Mutational analysis of a minibinder against a DUF559 domain-containing protein

The target was a DUF559 domain-containing protein from Adlercreutzia, with the sequence: METEVAIAALTSRRRGGLGLPPARLNEPFALGEKGQRIAHQKSVVGDICWWDKGAVVEYDGRESHGSREAQIRDSRRRDALLAEGIDVTTITSSQFANVCEFSTLMGEVSQKAGKVFRGWRPGQIEKHMKLRQDVRSFHRDYPSRR

The starting design was a 65-residue minibinder, with the sequence: MSRALRRLRRRFLRPLERQLERLADDDDGDDDDADDEEWRRLAAFLREYRRKRWEIEREEERRRR

Backbone model:
Amino acid sequence: METEVAIAALTSRRRGGLGLPPARLNEPFALGEKGQRIAHQKSVVGDICWWDKGAVVEYDGRESHGSREAQIRDSRRRDALLAEGIDVTTITSSQFANVCEFSTLMGEVSQKAGKVFRGWRPGQIEKHMKLRQDVRSFHRDYPSRR
Amino acid sequence: MSRALRRLRRRFLRPLERQLERLADDDDGDDDDADDEEWRRLAAFLREYRRKRWEIEREEERRRR
């Protein structure tokens, strides 16, 4: 899920991705004093990160809401990043499944990360759907347990 | 997510990051062959990641007995 999001967003438009600027994955951000008070920790780990541009994308997996403690940590972490001036974009599985919502969200992220996203060119949405199918097909030999 | 799956995810995200940097938009590659070496490397990487994930999930299922 999060790897699929990263591939779809970061792969070049030629390959069917959205062509967002290169990102760091699972990279820590050192919190300032304000952020540390909110998060109760010295750093937070982002999913898809452009820390030097003040942007991060967080994947909201449904399973991570299984405990109240996890929900509280997720909320504190998001609030700490916002207090540090980081623009946090959260993407859910339903938003990722909706190509129009996904491209809209990632277009906004791309602008924050320093690259204008001009939307779909003719033929690019077909390449994008092919990319999604190719990434998903890597499961055929090793099916998900669900 | 189990601790084992979390460790696997961390172990694989750095190599993924490097491969995606190589596959990033290079401004206007408009006539390249769709099957290039970097895409094949990514495909192989993802198959390995999913294989290891599947092995961990099966092992965790077996332990619950």
């Amino acid at each position: 899920m999060e790897t699929e999001v990263a591939i779809a967003a970061l792969t070049s438009r030629r390959r069917g991705g959205l062509g967002l600027p290169p990102a760091r994955l699972n990279e820590p951000f050192a919190l300032g004093e304000k952020g540390q008070r909110i998060a109760h920790q010295k750093s937070v780990v982002g999913d898809i990160c452009w820390w030097d541009k003040g942007a991060v994308v967080e994947y909201d997996g449904r399973e991570s809401h299984g405990s109240r403690e996890a929900q509280i940590r997720d909320s504190r972490r998001r609030d700490a990043l916002l207090a540090e001036g980081i623009d946090v974009t959260t993407i859910t599985s339903s938003q990722f499944a909706n190509v129009c919502e996904f491209s809209t969200l990632m277009g906004e992220v791309s602008q924050k990360a320093g690259k204008v996203f001009r939307g779909w060119r003719p033929g690019q949405i077909e390449k994008h759907m092919k990319l999604r199918q190719d990434v998903r097909s890597f499961h055929r030999d090793y099916p998900s347990r669900r | 997510m189990s601790r084992a799956l979390r460790r696997l995810r961390r172990r694989f995200l750095r190599p993924l990051e490097r491969q995606l940097e190589r596959l990033a938009d290079d401004d206007d590659g408009d006539d390249d062959d769709a099957d290039d070496e970097e895409w094949r490397r990514l495909a192989a990487f993802l198959r390995e990641y999913r294989r290891k994930r599947w092995e961990i999930e099966r092992e965790e299922e077996r332990r619950r007995r």

All structures and effects on binding described here were computational predictions rather than measurements.

The first candidate carried D32Y and L46W in the binder's second helix, and these mutations were predicted to make it bind worse. Neither it nor the starting design could be placed reliably on the target, so no contact explained the result. The starting design remained the current lead.

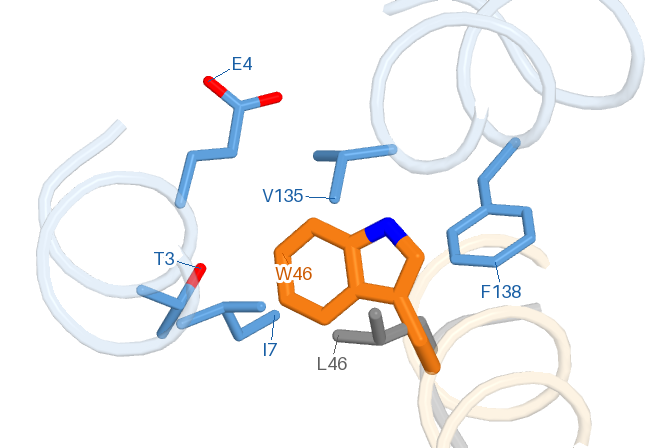
Binder mutation L46W near target T3, I7 and F138, with the old side chain in gray, the new one in orange and target residues in blue. Here and below, any dashes link polar atoms that lie close in one sampled model; only those that persist from model to model count as bonds in the text.

L23F in the first helix, combined with A43Q in the second, weakened predicted binding. Both side chains grew, one becoming aromatic and the other polar, but their partners on the target remained uncertain.

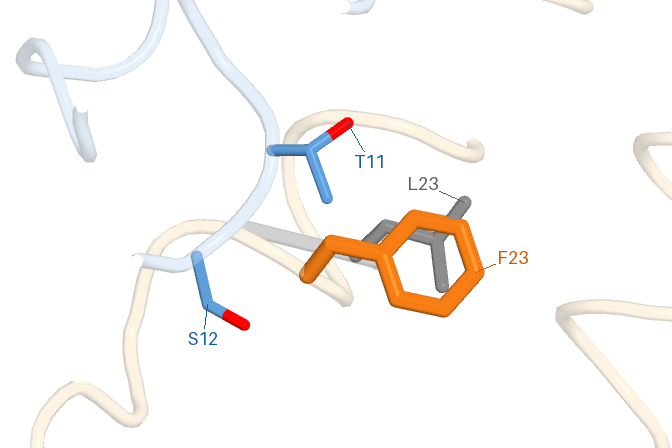
Binder mutation L23F beside target T11 and S12.

The candidate with R50I and E57K, both in the second helix, was expected to bind less tightly than the current lead. Replacing a positive charge with a branched hydrocarbon and reversing a negative charge produced no dependable binding mode.

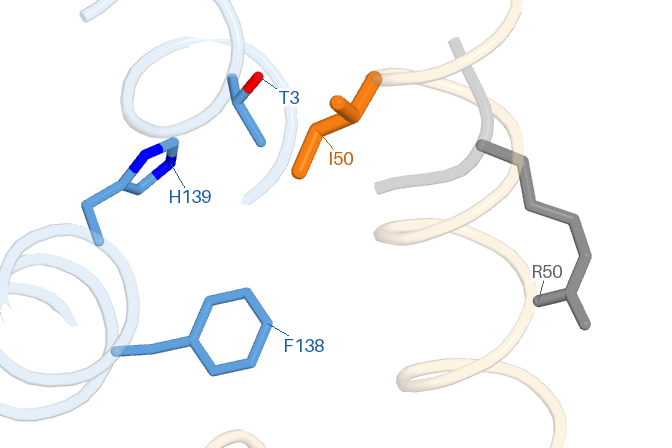
R50I near target T3, F138 and H139, with the old binder superimposed on the new pose.

E17Y and L23Y, which put two tyrosines in the first helix, likely disfavored complex formation according to the model. The binder's position was again too uncertain to show why.

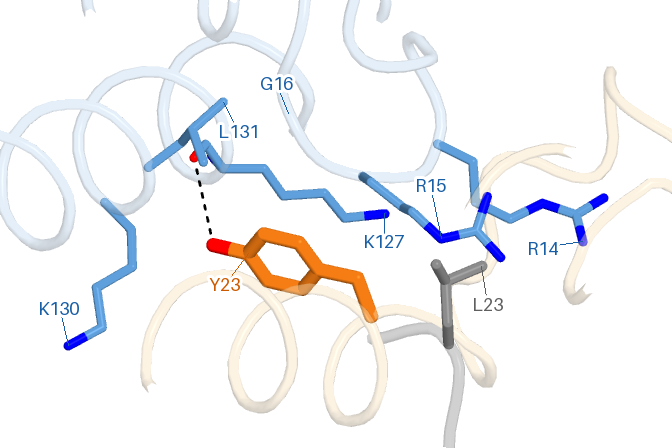
L23Y near target R14, R15, K127 and L131, with the old binder superimposed on the new pose.

After L16S in the first helix and D26G in the loop, modelled binding moved downward relative to the current lead. Serine offers less nonpolar surface than leucine, and glycine loosens a backbone, but no trustworthy contacts linked either effect to the decline.

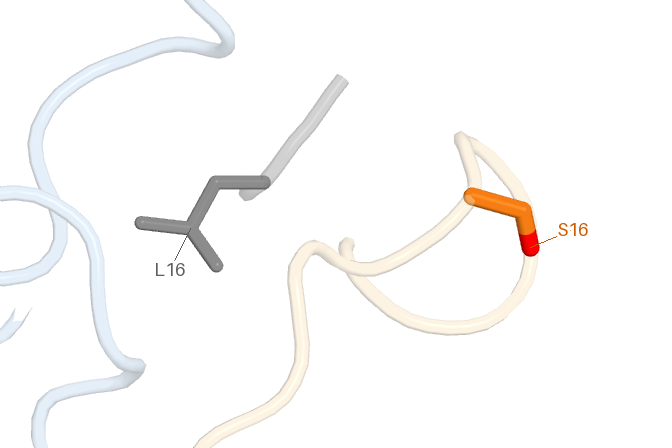
L16S, with the old binder overlaid on the new pose and no target residue near enough to be drawn.

All told, the candidate bearing L13I, E17K and E21V was predicted to bind more weakly. Its first helix lost two acidic groups and gained a lysine and two β-branched residues. Its placement stayed unresolved, and the starting design was kept.

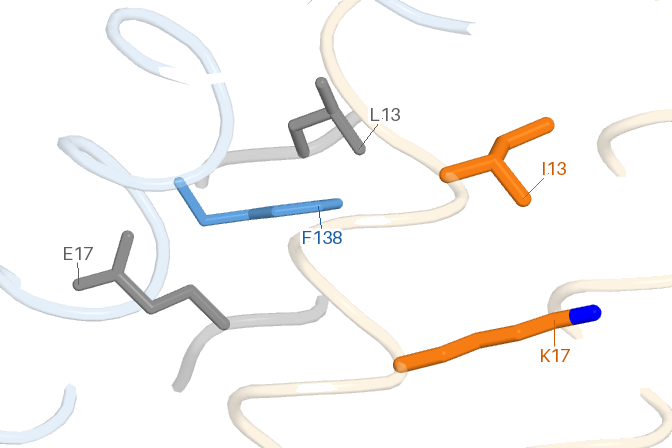
E17K and L13I with target F138, the old binder overlaid on the new pose.

L46V and R50F, a turn apart in the second helix, were predicted to make the design bind far better. The binder now adopted a well-defined position, with V46 against target F138 and F50 against target F138, H139 and Y142. This aromatic patch plausibly suited a nonpolar ring better than a charged arginine, with the compact valine fitting alongside, although the two contributions were not separated. This candidate became the current lead.

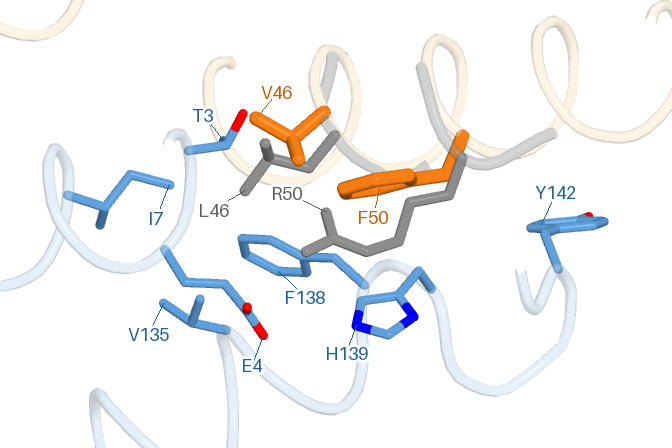
R50F and L46V among target T3, I7, F138, H139 and Y142.

E17A in the first helix, together with F50I in the second, greatly weakened predicted binding. In the current lead, binder E17 lay against target R24 and L25, forming a salt bridge with the arginine and a hydrogen bond to the leucine's backbone, while binder F50 covered the aromatic patch. The candidate had no reliable placement. Trimming both sites at once may have been more than this version of the interface could bear, but neither mutation could be blamed alone.

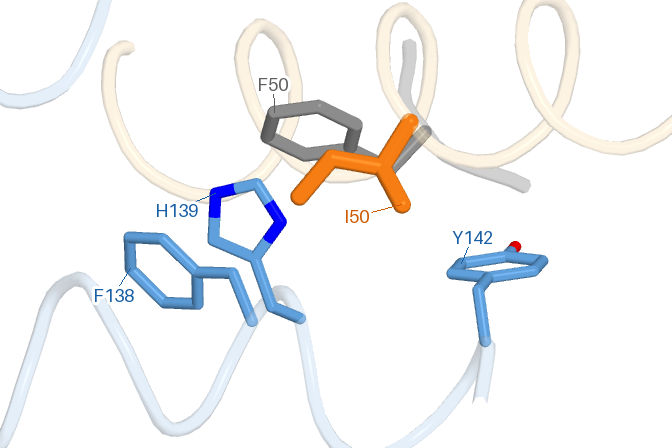
F50I beside target F138, H139 and Y142.

The candidate combining F12W, D25G, D32P and E61R was expected to bind far less tightly than the current lead. Binder D25, in the loop, had rested on target S12, hydrogen-bonded to the backbone of target R13 and formed salt bridges with target R13 and K115. Binder F12 had met target T3, whereas binder D32 and E61 only grazed target R14 and R145, respectively. No clear binding mode survived. Removal of the loop carboxylate and a proline in the second helix were both plausible causes.

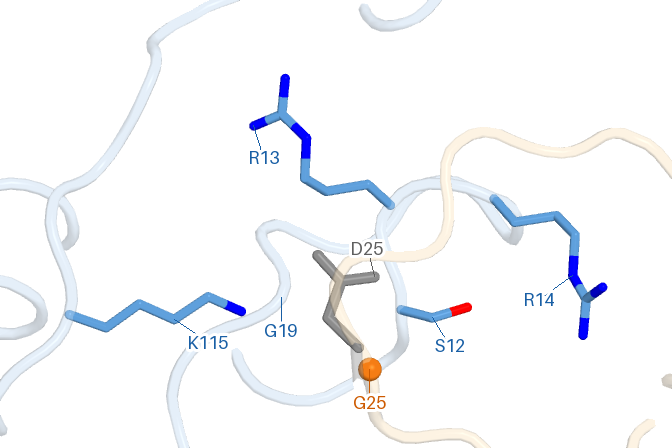
D25G near target S12, R13, R14 and K115.

L16T and L20K in the first helix, with D35Y and E57R in the second, were predicted to strongly disfavor complex formation. Binder L16 had packed against target L25, and binder L20 against target A6 and I7. Binder D35 had paired with target R14 and R15, and binder E57 had hydrogen-bonded to target S144. The candidate could not be positioned with confidence, perhaps because polar groups now faced a nonpolar surface while the target arginines lost an acidic partner.

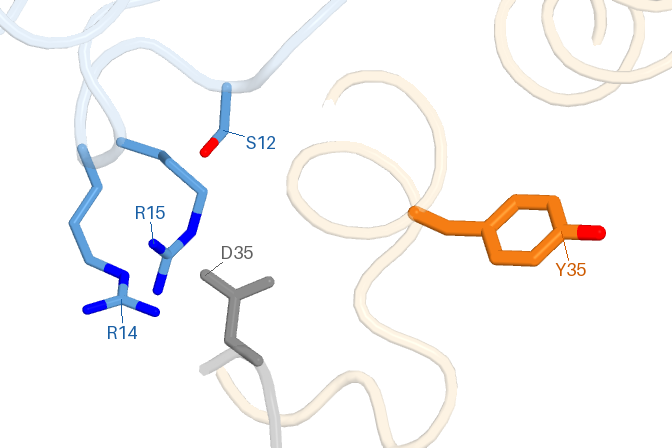
D35Y near target S12, R14 and R15, with the candidate superimposed on the earlier design's pose.

With F12H in the first helix, D26A in the loop and E37R in the second helix, modelled binding moved upward. Binder H12 hydrogen-bonded to target T3, where phenylalanine had only packed, suggesting that a polar ring suited the threonine hydroxyl. Binder positions 26 and 37 had no persistent target contact before or after. Elsewhere, binder L16 and V46 gained packing against target T3 and binder D30 gained a salt bridge to target R14, while binder E57 lost its hydrogen bond to target S144. No single mutation could be credited, and all three passed into the current lead.

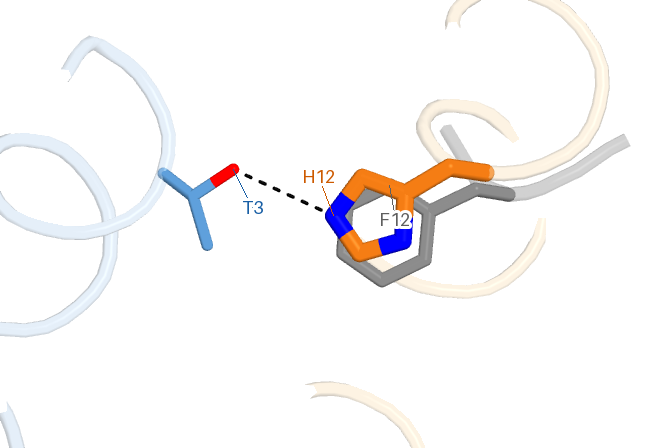
F12H beside target T3.

Overall, the candidate with R14N in the first helix and D36P and V46A in the second was computed to bind far more weakly. Binder R14 had hydrogen-bonded to the backbone of target L25 and N26, binder D36 had paired with target R15, and binder V46 had packed against target T3 and F138. The complex was no longer well defined. Asparagine's shorter reach, proline's disruption of a helix and alanine's smaller surface could each have contributed.

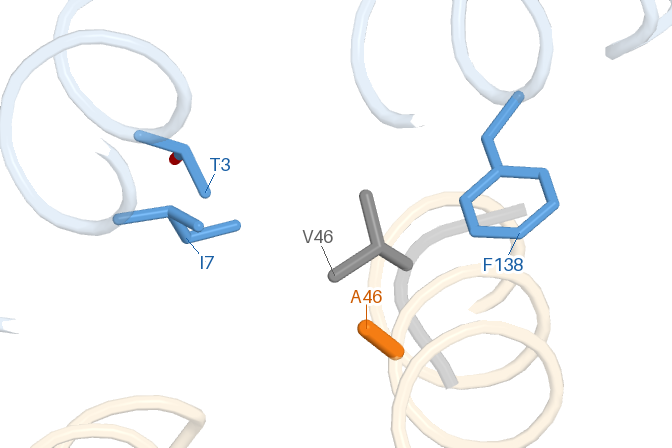
V46A near target T3, I7 and F138.

R10E and E17A in the first helix, A24S in the loop and D36E in the second helix were predicted to make the design bind better. Binder A17 still packed against target R24 and L25, so the glutamate's salt bridge and hydrogen bond appeared dispensable in this setting. Binder E36 kept the salt bridge to target R15, binder E10 just brushed target N26, and binder S24 remained as peripheral as the alanine had been.

The gain may have arisen elsewhere, since binder A26 now packed against target P22, binder D28 replaced D30 as a partner of target R14, and binder E57 recovered its hydrogen bond to target S144. All four mutations were carried into the current lead.

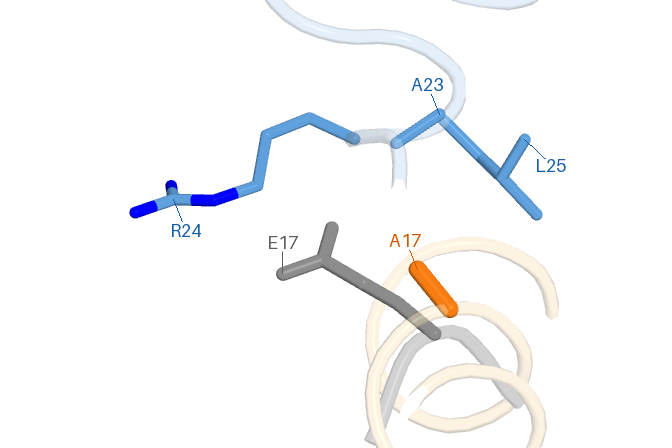
E17A beside target A23, R24 and L25.

R9K in the first helix and D35N in the second sharply weakened predicted binding. Binder R9 had formed salt bridges with target E2 and D47 and a hydrogen bond with target N26. Lysine retained only the contacts with E2, presumably because its single amine could not span the partners of a broad guanidinium group. At binder position 35, the salt bridge to target R15 became a hydrogen bond.

Other contacts shifted too. Binder L20 lost its packing on target A6, and target S12 lost a backbone hydrogen bond with binder L23 and packing with binder D25. New contacts from binder D27 to target S12 and R14, and from binder R14 to the backbone of target N26, apparently did not compensate.

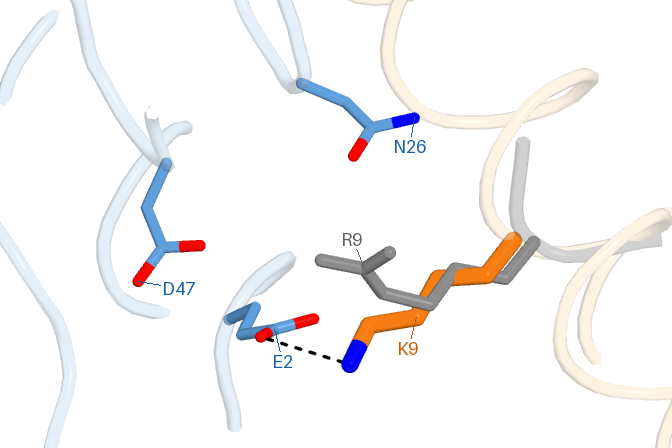
R9K among target E2, N26 and D47.

The candidate with H12F and R22K in the first helix and F45L and F50I in the second was expected to bind about as well as the current lead, which was retained. Binder I50 reached target F138, H139 and Y142 just as phenylalanine had, suggesting that a ring was not essential in this background. Binder F12 packed against target T3 in place of the hydrogen bond, and binder positions 22 and 45 made no lasting target contact. Binder L23 gained a hydrogen bond to target S12, while binder L13 and L16 lost packing against target E2 and T3, respectively, and binder E57 lost its hydrogen bond to target S144. Opposing effects may have cancelled.

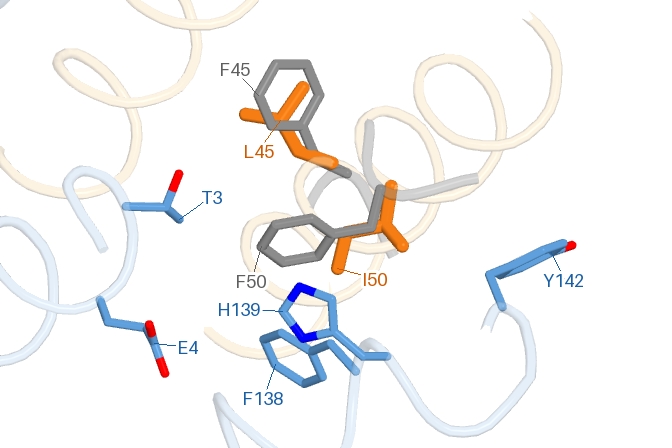
F50I and F45L with target T3, E4, F138, H139 and Y142.

D33E and D35N, both in the second helix, likely disfavored complex formation in the model. Binder position 33 had no stable target partner with either acid, whereas binder N35 again offered target R15 a hydrogen bond in place of a salt bridge. Binder W39 also lost its packing against target I7. Both candidates containing D35N had thus fared worse, which pointed to a preference for negative charge there, although that mutation was never tested alone.

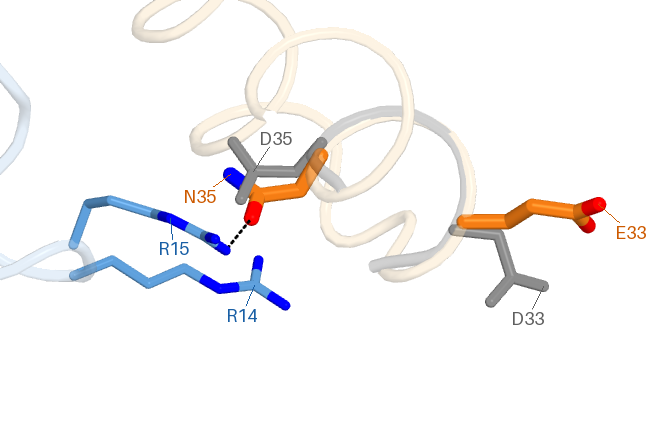
D35N and D33E near target R14 and R15.

The best design overall carried R10E, F12H, E17A, A24S, D26A, D36E, E37R, L46V and R50F. It had a confidently modelled interface and was predicted to bind far better than the starting design. Its sequence was: MSRALRRLRERHLRPLARQLERLSDADDGDDDDADEREWRRLAAFVREYFRKRWEIEREEERRRR

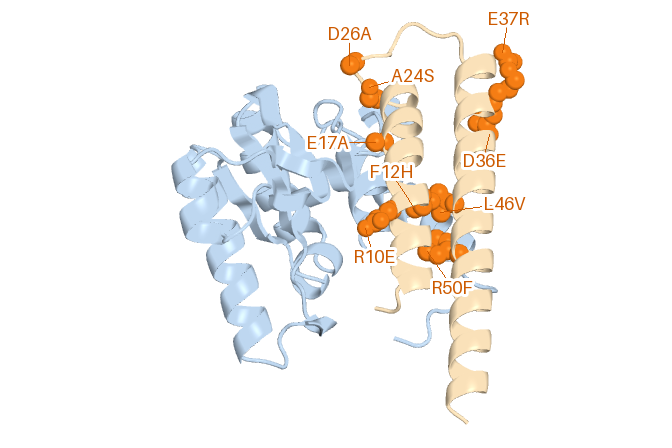
The whole final complex, with the target in pale blue, the binder in pale orange and side chains that differ from the start as orange spheres.

Taken together, the predictions favored a binder with a largely nonpolar face on each helix and an acidic stretch between them. In the second helix, a compact valine at position 46 and a sizeable hydrophobic residue at 50, phenylalanine or in one background isoleucine, met the target patch of F138, H139 and Y142. Binder W39, L42 and W54 extended this face from target I7 to P143. In the first helix, binder L13, L16 and L20 packed against a target surface that included A6, I7 and L25, and alanine sufficed at 17 in the best design.

Among polar contacts, the predictions favored arginine at binder position 9 to span target E2, N26 and D47, and accommodated histidine or phenylalanine at 12 beside target T3. They also favored carboxylates at binder positions 25, 28, 35 and 36, facing target R13, R14, R15 and K115. The changes to avoid, all inferred from combined mutations, were neutralizing binder positions 25, 35 or 36, shortening binder R9 or R14, making 16 and 20 polar, reducing 46 to alanine, and placing proline in the second helix.